Fitting a minibinder to a DUF4364 protein

A phenylalanine on a target helix is the landmark of this site, and side chains from the first and third helices of an 81-residue minibinder gather around its ring. The target is a DUF4364 domain-containing protein from Butyrivibrio. All structures and outcomes here are computed predictions, and none is a laboratory measurement.

The target sequence is: MSSQYLTLYKMIVLYMLRRCEVPLSKSQIYDFILEKEYTTFLTLQEVFSELASSELVIEKTVANRTFLEITKEGDETLNYFGNRINPSIRQQIDEYLRDNSMKLRNETAIQGDYHKTAENEYTVRLVAKENGQNLVDISLPVPTEEIAQSICDKWQEKNADIYQYLINQLMMD

The starting binder is: MSAKAFALAANAILRKIEKDPELVSDSDDNVEAQEEMKAEIAELIRKGEESADQDPVLARILKDFKNLLRRKRRLARRRRQ

In silico complex, binder last:
């Protein structure tokens, strides 16, 4: 079911995806759109559902995070309806992506997250990508949320060293 | 709990966090407010989980809310570093 009242917000999401050089997670998009108060949490959930069902975006889940990429059909739809986006909103999106491009790119390329898998178990998933390809994809069970959080935080700074260590140990013999 | 009611409550919590990101931080600046926010979030999630098995829309909204909160907590912890 496509709703006319969602068209503006669908175009805003598609525009963000077009202008960003890397896939964006739903959480990254929520954070921006809710901060600007363009619409509500419920409306955005409907937007994401309709974009995926209409094949205007592709959803990919990595380490319990869902990332969106615009499709060719989404890009063509944005060309046709993109003038619905008020120029001031377009400028706010452009400024946000410009000012946060490295942070967003690093967050997408270097992914650490966790989820509870049992009473005393959390599963941590650590991903590092280069040029859209996985260099490392590690899954680690740990006993506490504090340990899981610490690992995810350290992954942001240590991923390159860990990758190099693995290569040195496994390829240099 | 209905999907709409959950989403409205979730939005209210997200608005509070937007105005005061320290509410989801582990800092010592305002422990009482942080514990109150933590309790409010836990209660909302508990209520959502009671109904999520019977409501696919609520289940999706609950998943997105949890993921967004994890991101906000993660970002708050990095600022302490």
């Amino acid at each position: 079911m496509s709703s006319q009242y969602l068209t503006l917000y669908k175009m805003i999401v598609l525009y963000m995806l077009r202008r960003c050089e890397v896939p964006l997670s739903k959480s990254q998009i929520y954070d921006f759109i809710l901060e600007k108060e363009y619409t509500t949490f419920l409306t955005l959930q409907e937007v994401f559902s309709e974009l995926a069902s209409s094949e205007l975006v592709i959803e990919k889940t990595v380490a319990n995070r869902t990332f969106l990429e615009i499709t060719k059909e989404g890009d063509e739809t944005l060309n046709y309806f993109g003038n619905r986006i008020n120029p001031s909103i377009r400028q706010q999106i452009d400024e946000y992506l410009r000012d946060n491009s490295m942070k967003l790119r690093n967050e997408t390329a270097i992914q650490g997250d966790y989820h509870k898998t049992a009473e005393n178990e959390y599963t941590v998933r650590l991903v590092a990508k280069e040029n859209g390809q996985n260099l490392v994809d590690i899954s680690l069970p740990v006993p506490t949320e504090e340990i899981a959080q610490s690992i995810c935080d350290k992954w942001q700074e240590k991923n390159a060293d860990i990758y190099q260590y693995l290569i040195n140990q496994l390829m240099m013999d | 709990m209905s999907a709409k009611a959950f989403a409205l409550a979730a939005n209210a919590i997200l608005r509070k966090i937007e105005k005061d990101p320290e509410l989801v931080s582990d800092s010592d600046d305002n422990v009482e407010a942080q514990e109150e926010m933590k309790a409010e979030i836990a209660e909302l999630i508990r209520k959502g989980e009671e109904s999520a098995d019977q409501d696919p829309v609520l289940a999706r909204i609950l998943k997105d809310f949890k993921n967004l909160l994890r991101r906000k907590r993660r970002l708050a912890r990095r600022r302490r570093q």

That phenylalanine is target F41. The site also includes a basic residue, K26, and acidic ones such as D31, E107 and D113. Each trial makes one or two swaps in the parent sequence, meaning the best binder so far, and is judged against it.

Trial 1 swaps R to K at position 70, in the binder's third helix, where arginine forms a salt bridge with target D113. The predicted interaction is essentially unaffected, and the parent sequence stays. Lysine keeps the bridge and hydrogen bonds to the backbone of target Y114, while binder R74 loses its own bridge to D113. Gain and loss may cancel.

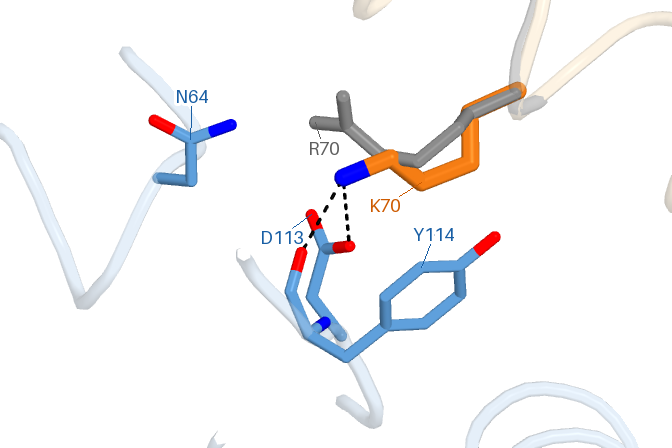
R to K at position 70, with the old side chain in gray, the new one in orange, and target N64, D113 and Y114 in blue. Dashes in these pictures mark polar contacts in a single prediction; a bond that most other predictions lack is treated as absent in the text.

Trial 2 swaps R to M at position 60, also in the third helix, where arginine only grazes target Q45 and S49. The interface is predicted to become much weaker, and the swap is dropped. No reliable bound arrangement emerges. Such faint contacts do not explain the loss, though removing a charge may matter.

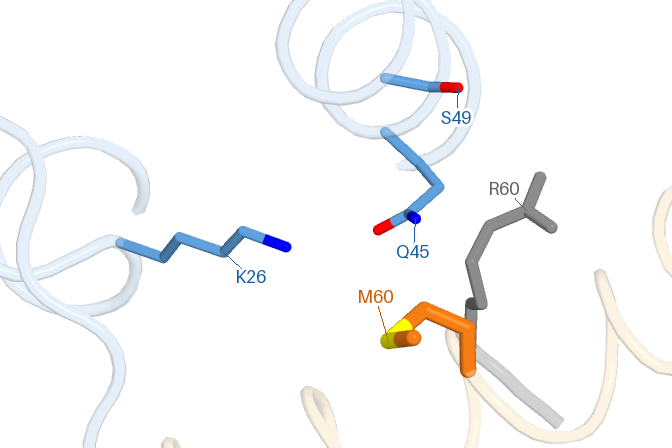
R to M at position 60, overlaid on the parent pose beside target K26, Q45 and S49.

Trial 3 makes two third-helix swaps, L to K at position 68 and R to Y at position 74. The leucine rests against target S27, Y30 and D31, while the arginine pairs with target D113 near the like-charged R65. The prediction is a large regression from the parent sequence, so neither is kept. The variant cannot be placed with confidence. Burying lysine's charge could be costly, but either swap may be responsible.

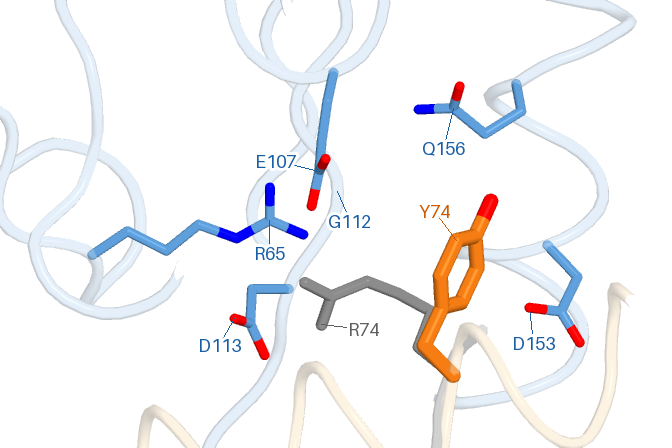
R to Y at position 74, overlaid on the parent pose among target residues including R65, G112 and D113.

Trial 4 swaps I to L at position 45 and R to Q at position 60. Binder I45, in the second helix, has no lasting target contact, and R60 brushes target Q45 and S49. Benchmarked against the parent sequence, the variant ranks far lower for predicted binding and is set aside. Its placement is uncertain. Trial 2 casts suspicion on position 60, though this pair cannot separate the effects.

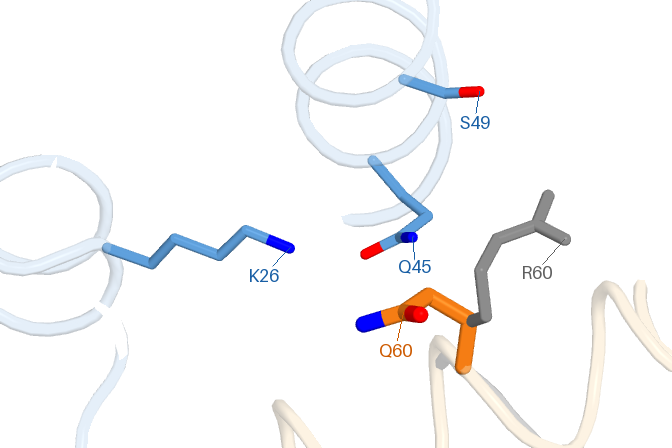
R to Q at position 60, overlaid on the parent pose near target K26, Q45 and S49.

Trial 5 swaps I to R at position 61 and R to M at position 77, both in the third helix. The isoleucine lies against target F41 and Q45, and the arginine touches target Q149 and bridges to D153. The pair probably leaves the binder holding far less tightly, as modelled, and is discarded. There is no dependable pose to inspect. A long, charged side chain may fit poorly beside F41, but neither swap is tested alone.

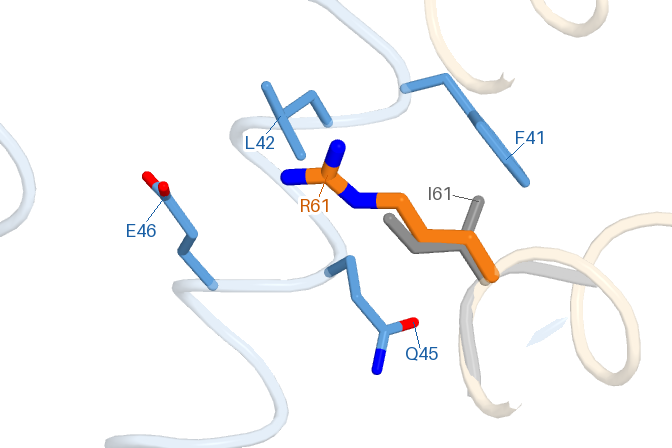
I to R at position 61, overlaid on the parent pose with target F41, L42, Q45 and E46.

Trial 6 swaps R to A at position 60, trimming the side chain that skims target Q45 and S49 to a methyl group. The computed result for binding is a large loss relative to the parent sequence, which stands. The binder finds no clear seat. Since alanine suits helices well, poor helix formation is an unlikely cause.

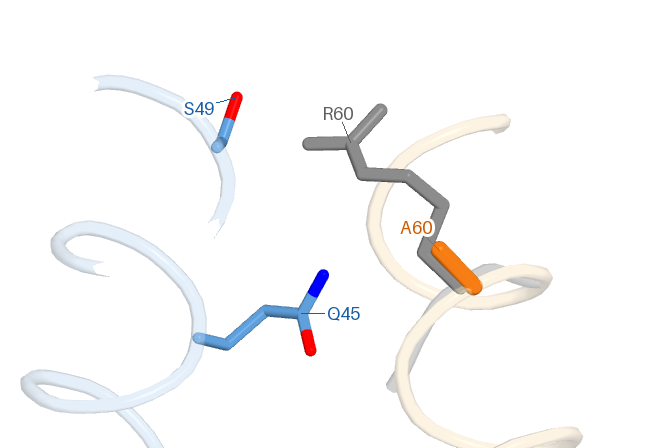
R to A at position 60, overlaid on the parent pose beside target Q45 and S49.

Trial 7 swaps N to A at position 11, in the first helix, where asparagine touches target F41 and hydrogen bonds to its backbone. The predicted interaction suffers greatly, so asparagine stays. The new contacts are uncertain, but a methyl group cannot make that hydrogen bond, which plausibly holds the helix in register.

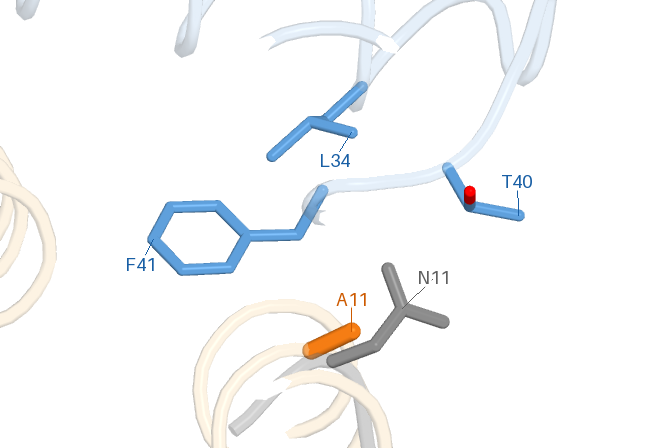
N to A at position 11, overlaid on the parent pose with target L34, T40 and F41.

Trial 8 swaps L to E at position 75, a third-helix residue in glancing contact with target K103. Under this swap the interface is expected to become much weaker, and leucine is retained. No convincing complex forms, and the old contact explains little. Repulsion from nearby target D31 is one possibility.

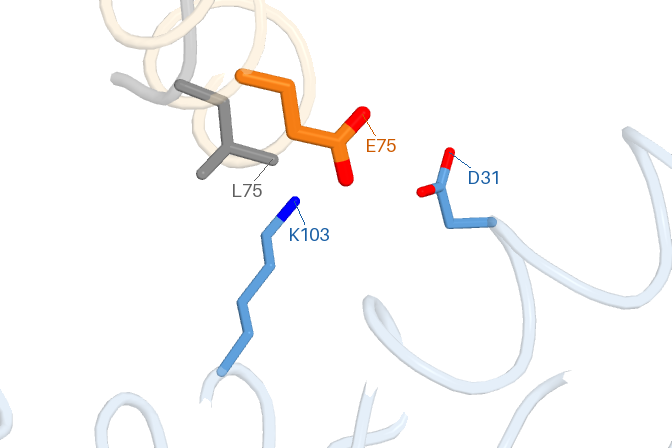
L to E at position 75, overlaid on the parent pose near target D31 and K103.

Trial 9 swaps R to T at position 77, where arginine meets target Q149 and pairs with D153. Predicted binding shows little change from the parent sequence, which is kept. Threonine makes no persistent target contact, and binder R74 loses its bridge to target D113. These salt bridges seem dispensable, perhaps because water satisfies exposed charges nearly as well.

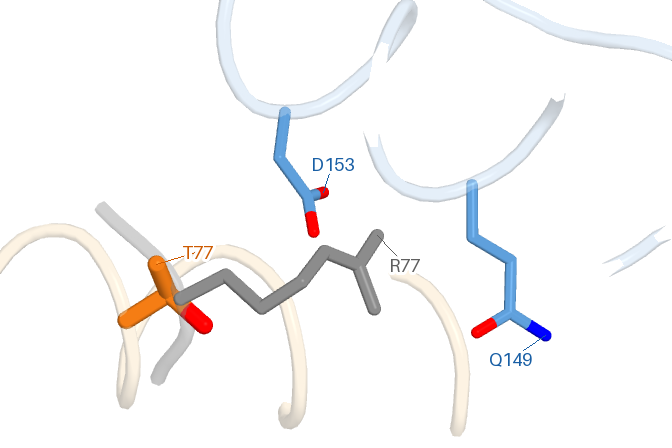
R to T at position 77, with target Q149 and D153.

Trial 10 swaps R to Q at position 60 alone, again replacing the arginine that lightly meets target Q45 and S49. Against the parent sequence, the variant ranks far lower for computed binding and is dropped. It has no settled pose. This swap is therefore enough to produce a loss like that in trial 4. Methionine, alanine and glutamine differ in size and polarity but are all neutral, suggesting that charge matters here.

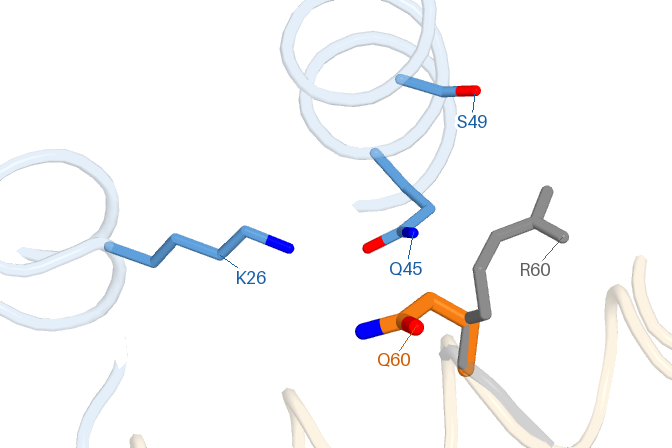
R to Q at position 60, superimposed on the parent pose with target K26, Q45 and S49.

Trial 11 swaps A to G at position 10 and L to V at position 68. The first-helix alanine sits against target F41, and the leucine against target S27, Y30 and D31. The likely effect, as predicted, is much looser binding, and neither swap is carried forward. The bound geometry is unresolved. Both swaps remove nonpolar surface and are less favorable in a helix, so either could contribute.

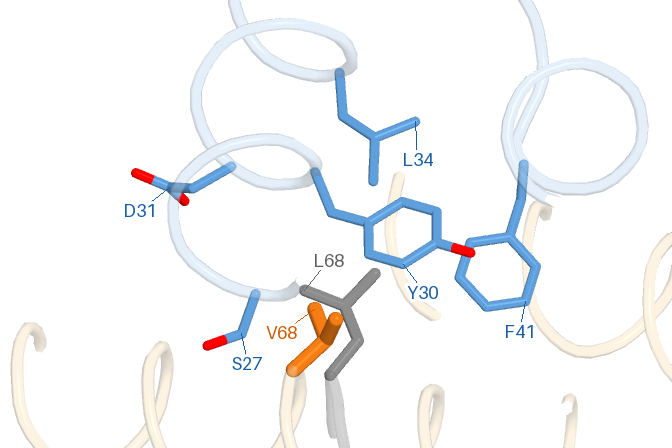
L to V at position 68, with target S27, Y30, D31, L34 and F41.

Trial 12 swaps R to K at position 71, in the third helix. Arginine lies along target S27, Q28 and E107 and bridges to D31 and E107. The modelled result for binding is a loss relative to the parent sequence, which remains. Lysine preserves both salt bridges but gives up the packing against S27, Q28 and E107, leaning on D31 instead. Elsewhere, binder K63 reaches target N64, while binder F65 leaves target F41 and binder R74 loses its bridge to target D113. Charge alone seems insufficient, and arginine's broad, flat end may fill this spot better.

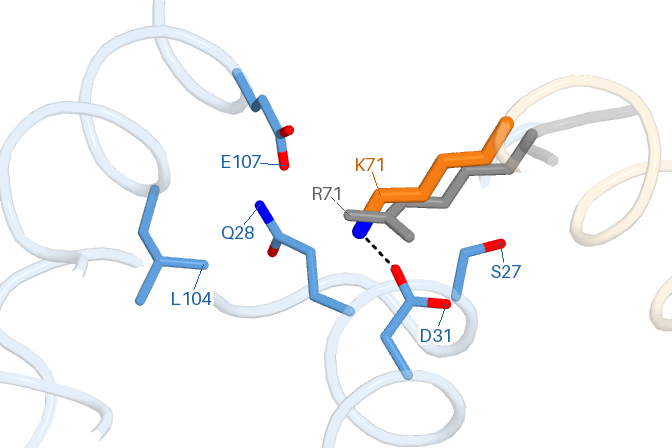
R to K at position 71, with target S27, Q28, D31, L104 and E107.

Trial 13 swaps K to Y at position 4 and L to H at position 68. The first-helix lysine scarcely reaches target L42, while the leucine covers target S27, Y30 and D31. The computed interaction suffers badly, and the pair is rejected. No trustworthy pose results. Every variant replacing binder L68 has fared poorly, hinting that leucine fits well, but each carries a second swap.

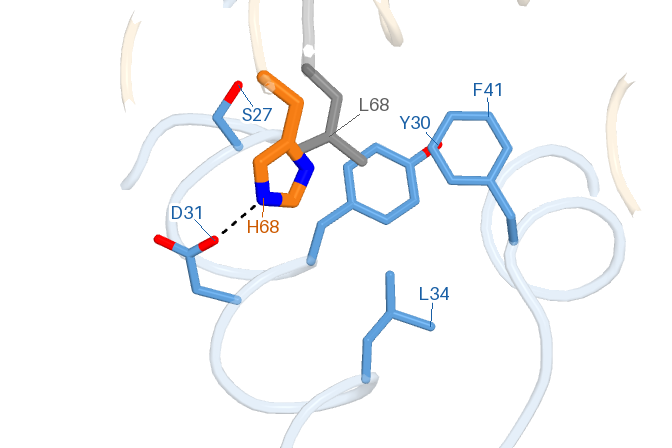
L to H at position 68, with target S27, Y30, D31, L34 and F41.

Trial 14 swaps N to A at position 11 and M to V at position 37. The asparagine bonds to the backbone of target F41, and the second-helix methionine has no regular target partner. The interface is predicted to become far weaker, so the parent sequence stays. Placement is again doubtful. As in trial 7, losing the asparagine could account for this, and valine offers no rescue.

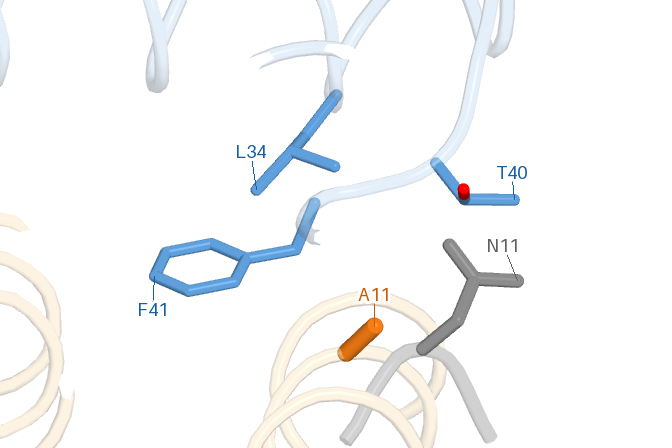
N to A at position 11, with target L34, T40 and F41.

Trial 15 swaps I to N at position 61, where isoleucine contacts target F41 and Q45. The prediction is an improvement in binding, and this variant becomes the parent sequence. Asparagine stays against Q45 and adds a hydrogen bond to it. Target F41 loses contact with binder positions 61 and 65 but gains binder A7, and binder R70 settles against target Y114. Pairing one amide with another plausibly helps, although these other shifts may contribute.

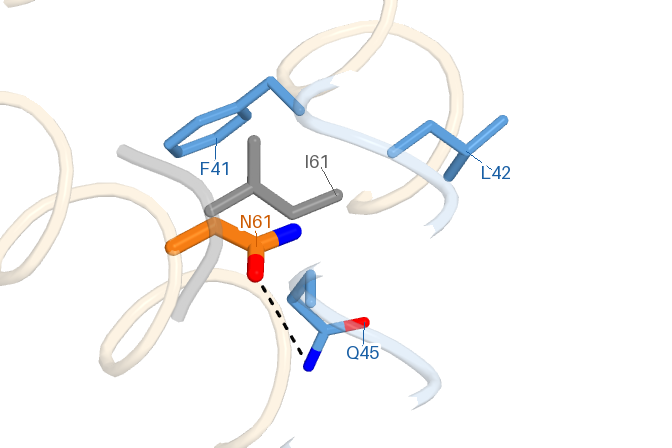
I to N at position 61, with target F41, L42 and Q45.

Trial 16 swaps L to N at position 14 and R to L at position 73. The first-helix leucine presses on target F41, while the third-helix arginine has no stable target contact. Compared with the new parent sequence, the variant ranks far lower for predicted binding and is dropped. Its contacts cannot be read reliably. Losing nonpolar cover for F41 is a reasonable explanation, but the swaps are not separated.

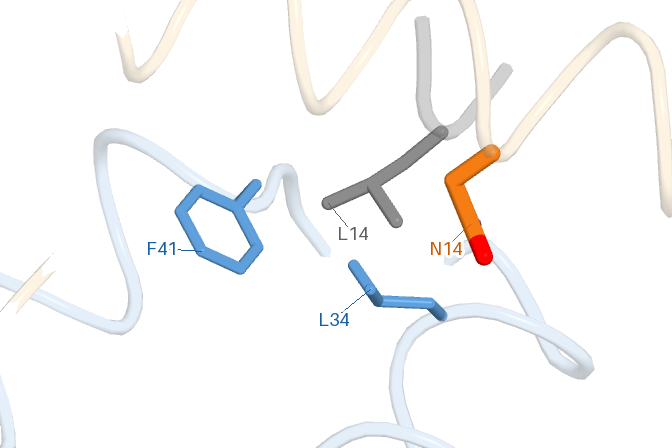
L to N at position 14, with target L34 and F41.

Trial 17 swaps R to E at position 60 and R to Y at position 71. In the current parent sequence, R60 bridges to target E59 but lies near the like-charged target K26. Binder R71 rests on target S27, Q28 and D31 and bridges to D31 and E107. The pair is expected to leave the binder holding far more tightly, and both swaps are kept. Binder E60 now bridges to K26, while sitting near the like-charged E59. Binder Y71 spreads across S27, Q28, D31 and E107 and hydrogen bonds to E107. Binder R15 and R77 gain hydrogen bonds to the target's L34 backbone and Q149, respectively, while binder R70 loses its packing against target D113. A new charge partner and a broad ring may both help, but neither swap can be credited alone.

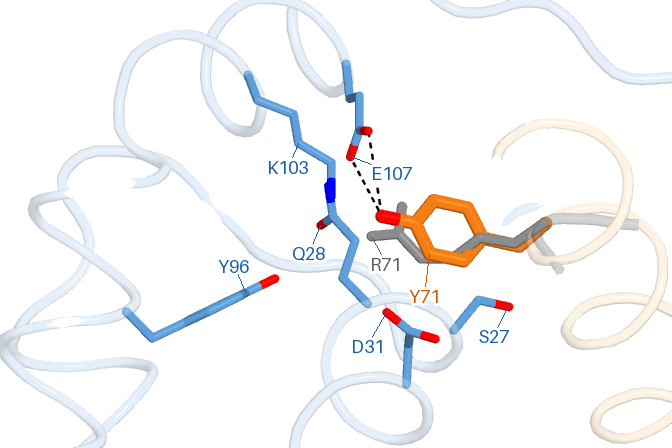
R to Y at position 71, with target S27, Q28, D31, Y96, K103 and E107.

The best design overall comes from trial 17 and ranks far above the start in predicted binding. It carries R to E at position 60, I to N at position 61 and R to Y at position 71.

Its sequence is: MSAKAFALAANAILRKIEKDPELVSDSDDNVEAQEEMKAEIAELIRKGEESADQDPVLAENLKDFKNLLRYKRRLARRRRQ

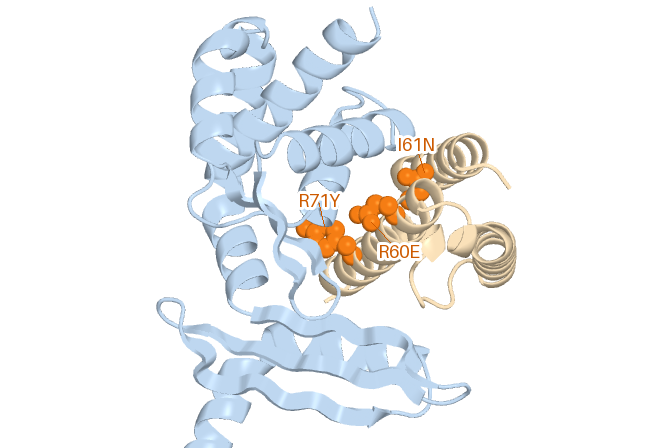
The whole final complex, with the target in pale blue, the binder in pale orange, and side chains that differ from the start as orange spheres.

For this target, the predictions favor a first binder helix that surrounds target F41 with nonpolar A7, A10 and L14, while binder N11 hydrogen bonds to the target backbone. On the third helix, they favor asparagine at 61 facing target Q45, and glutamate at 60 facing target K26 together with a broad, flat tyrosine at 71 reaching target E107. Leucine appears worth keeping at 75 and, less certainly, at 68 against target Y30. Binder D64 and K72 supply salt bridges to target K26 and D31, though neither is varied. There is more freedom at binder positions 70 and 77, which accept lysine and threonine, respectively.

The predictions argue against the neutral residues tried at binder position 60, alanine at 11, lysine at 71 and glutamate at 75. Paired swaps also suggest caution about thinning the binder's nonpolar cover at 10 and 14 or placing arginine at 61.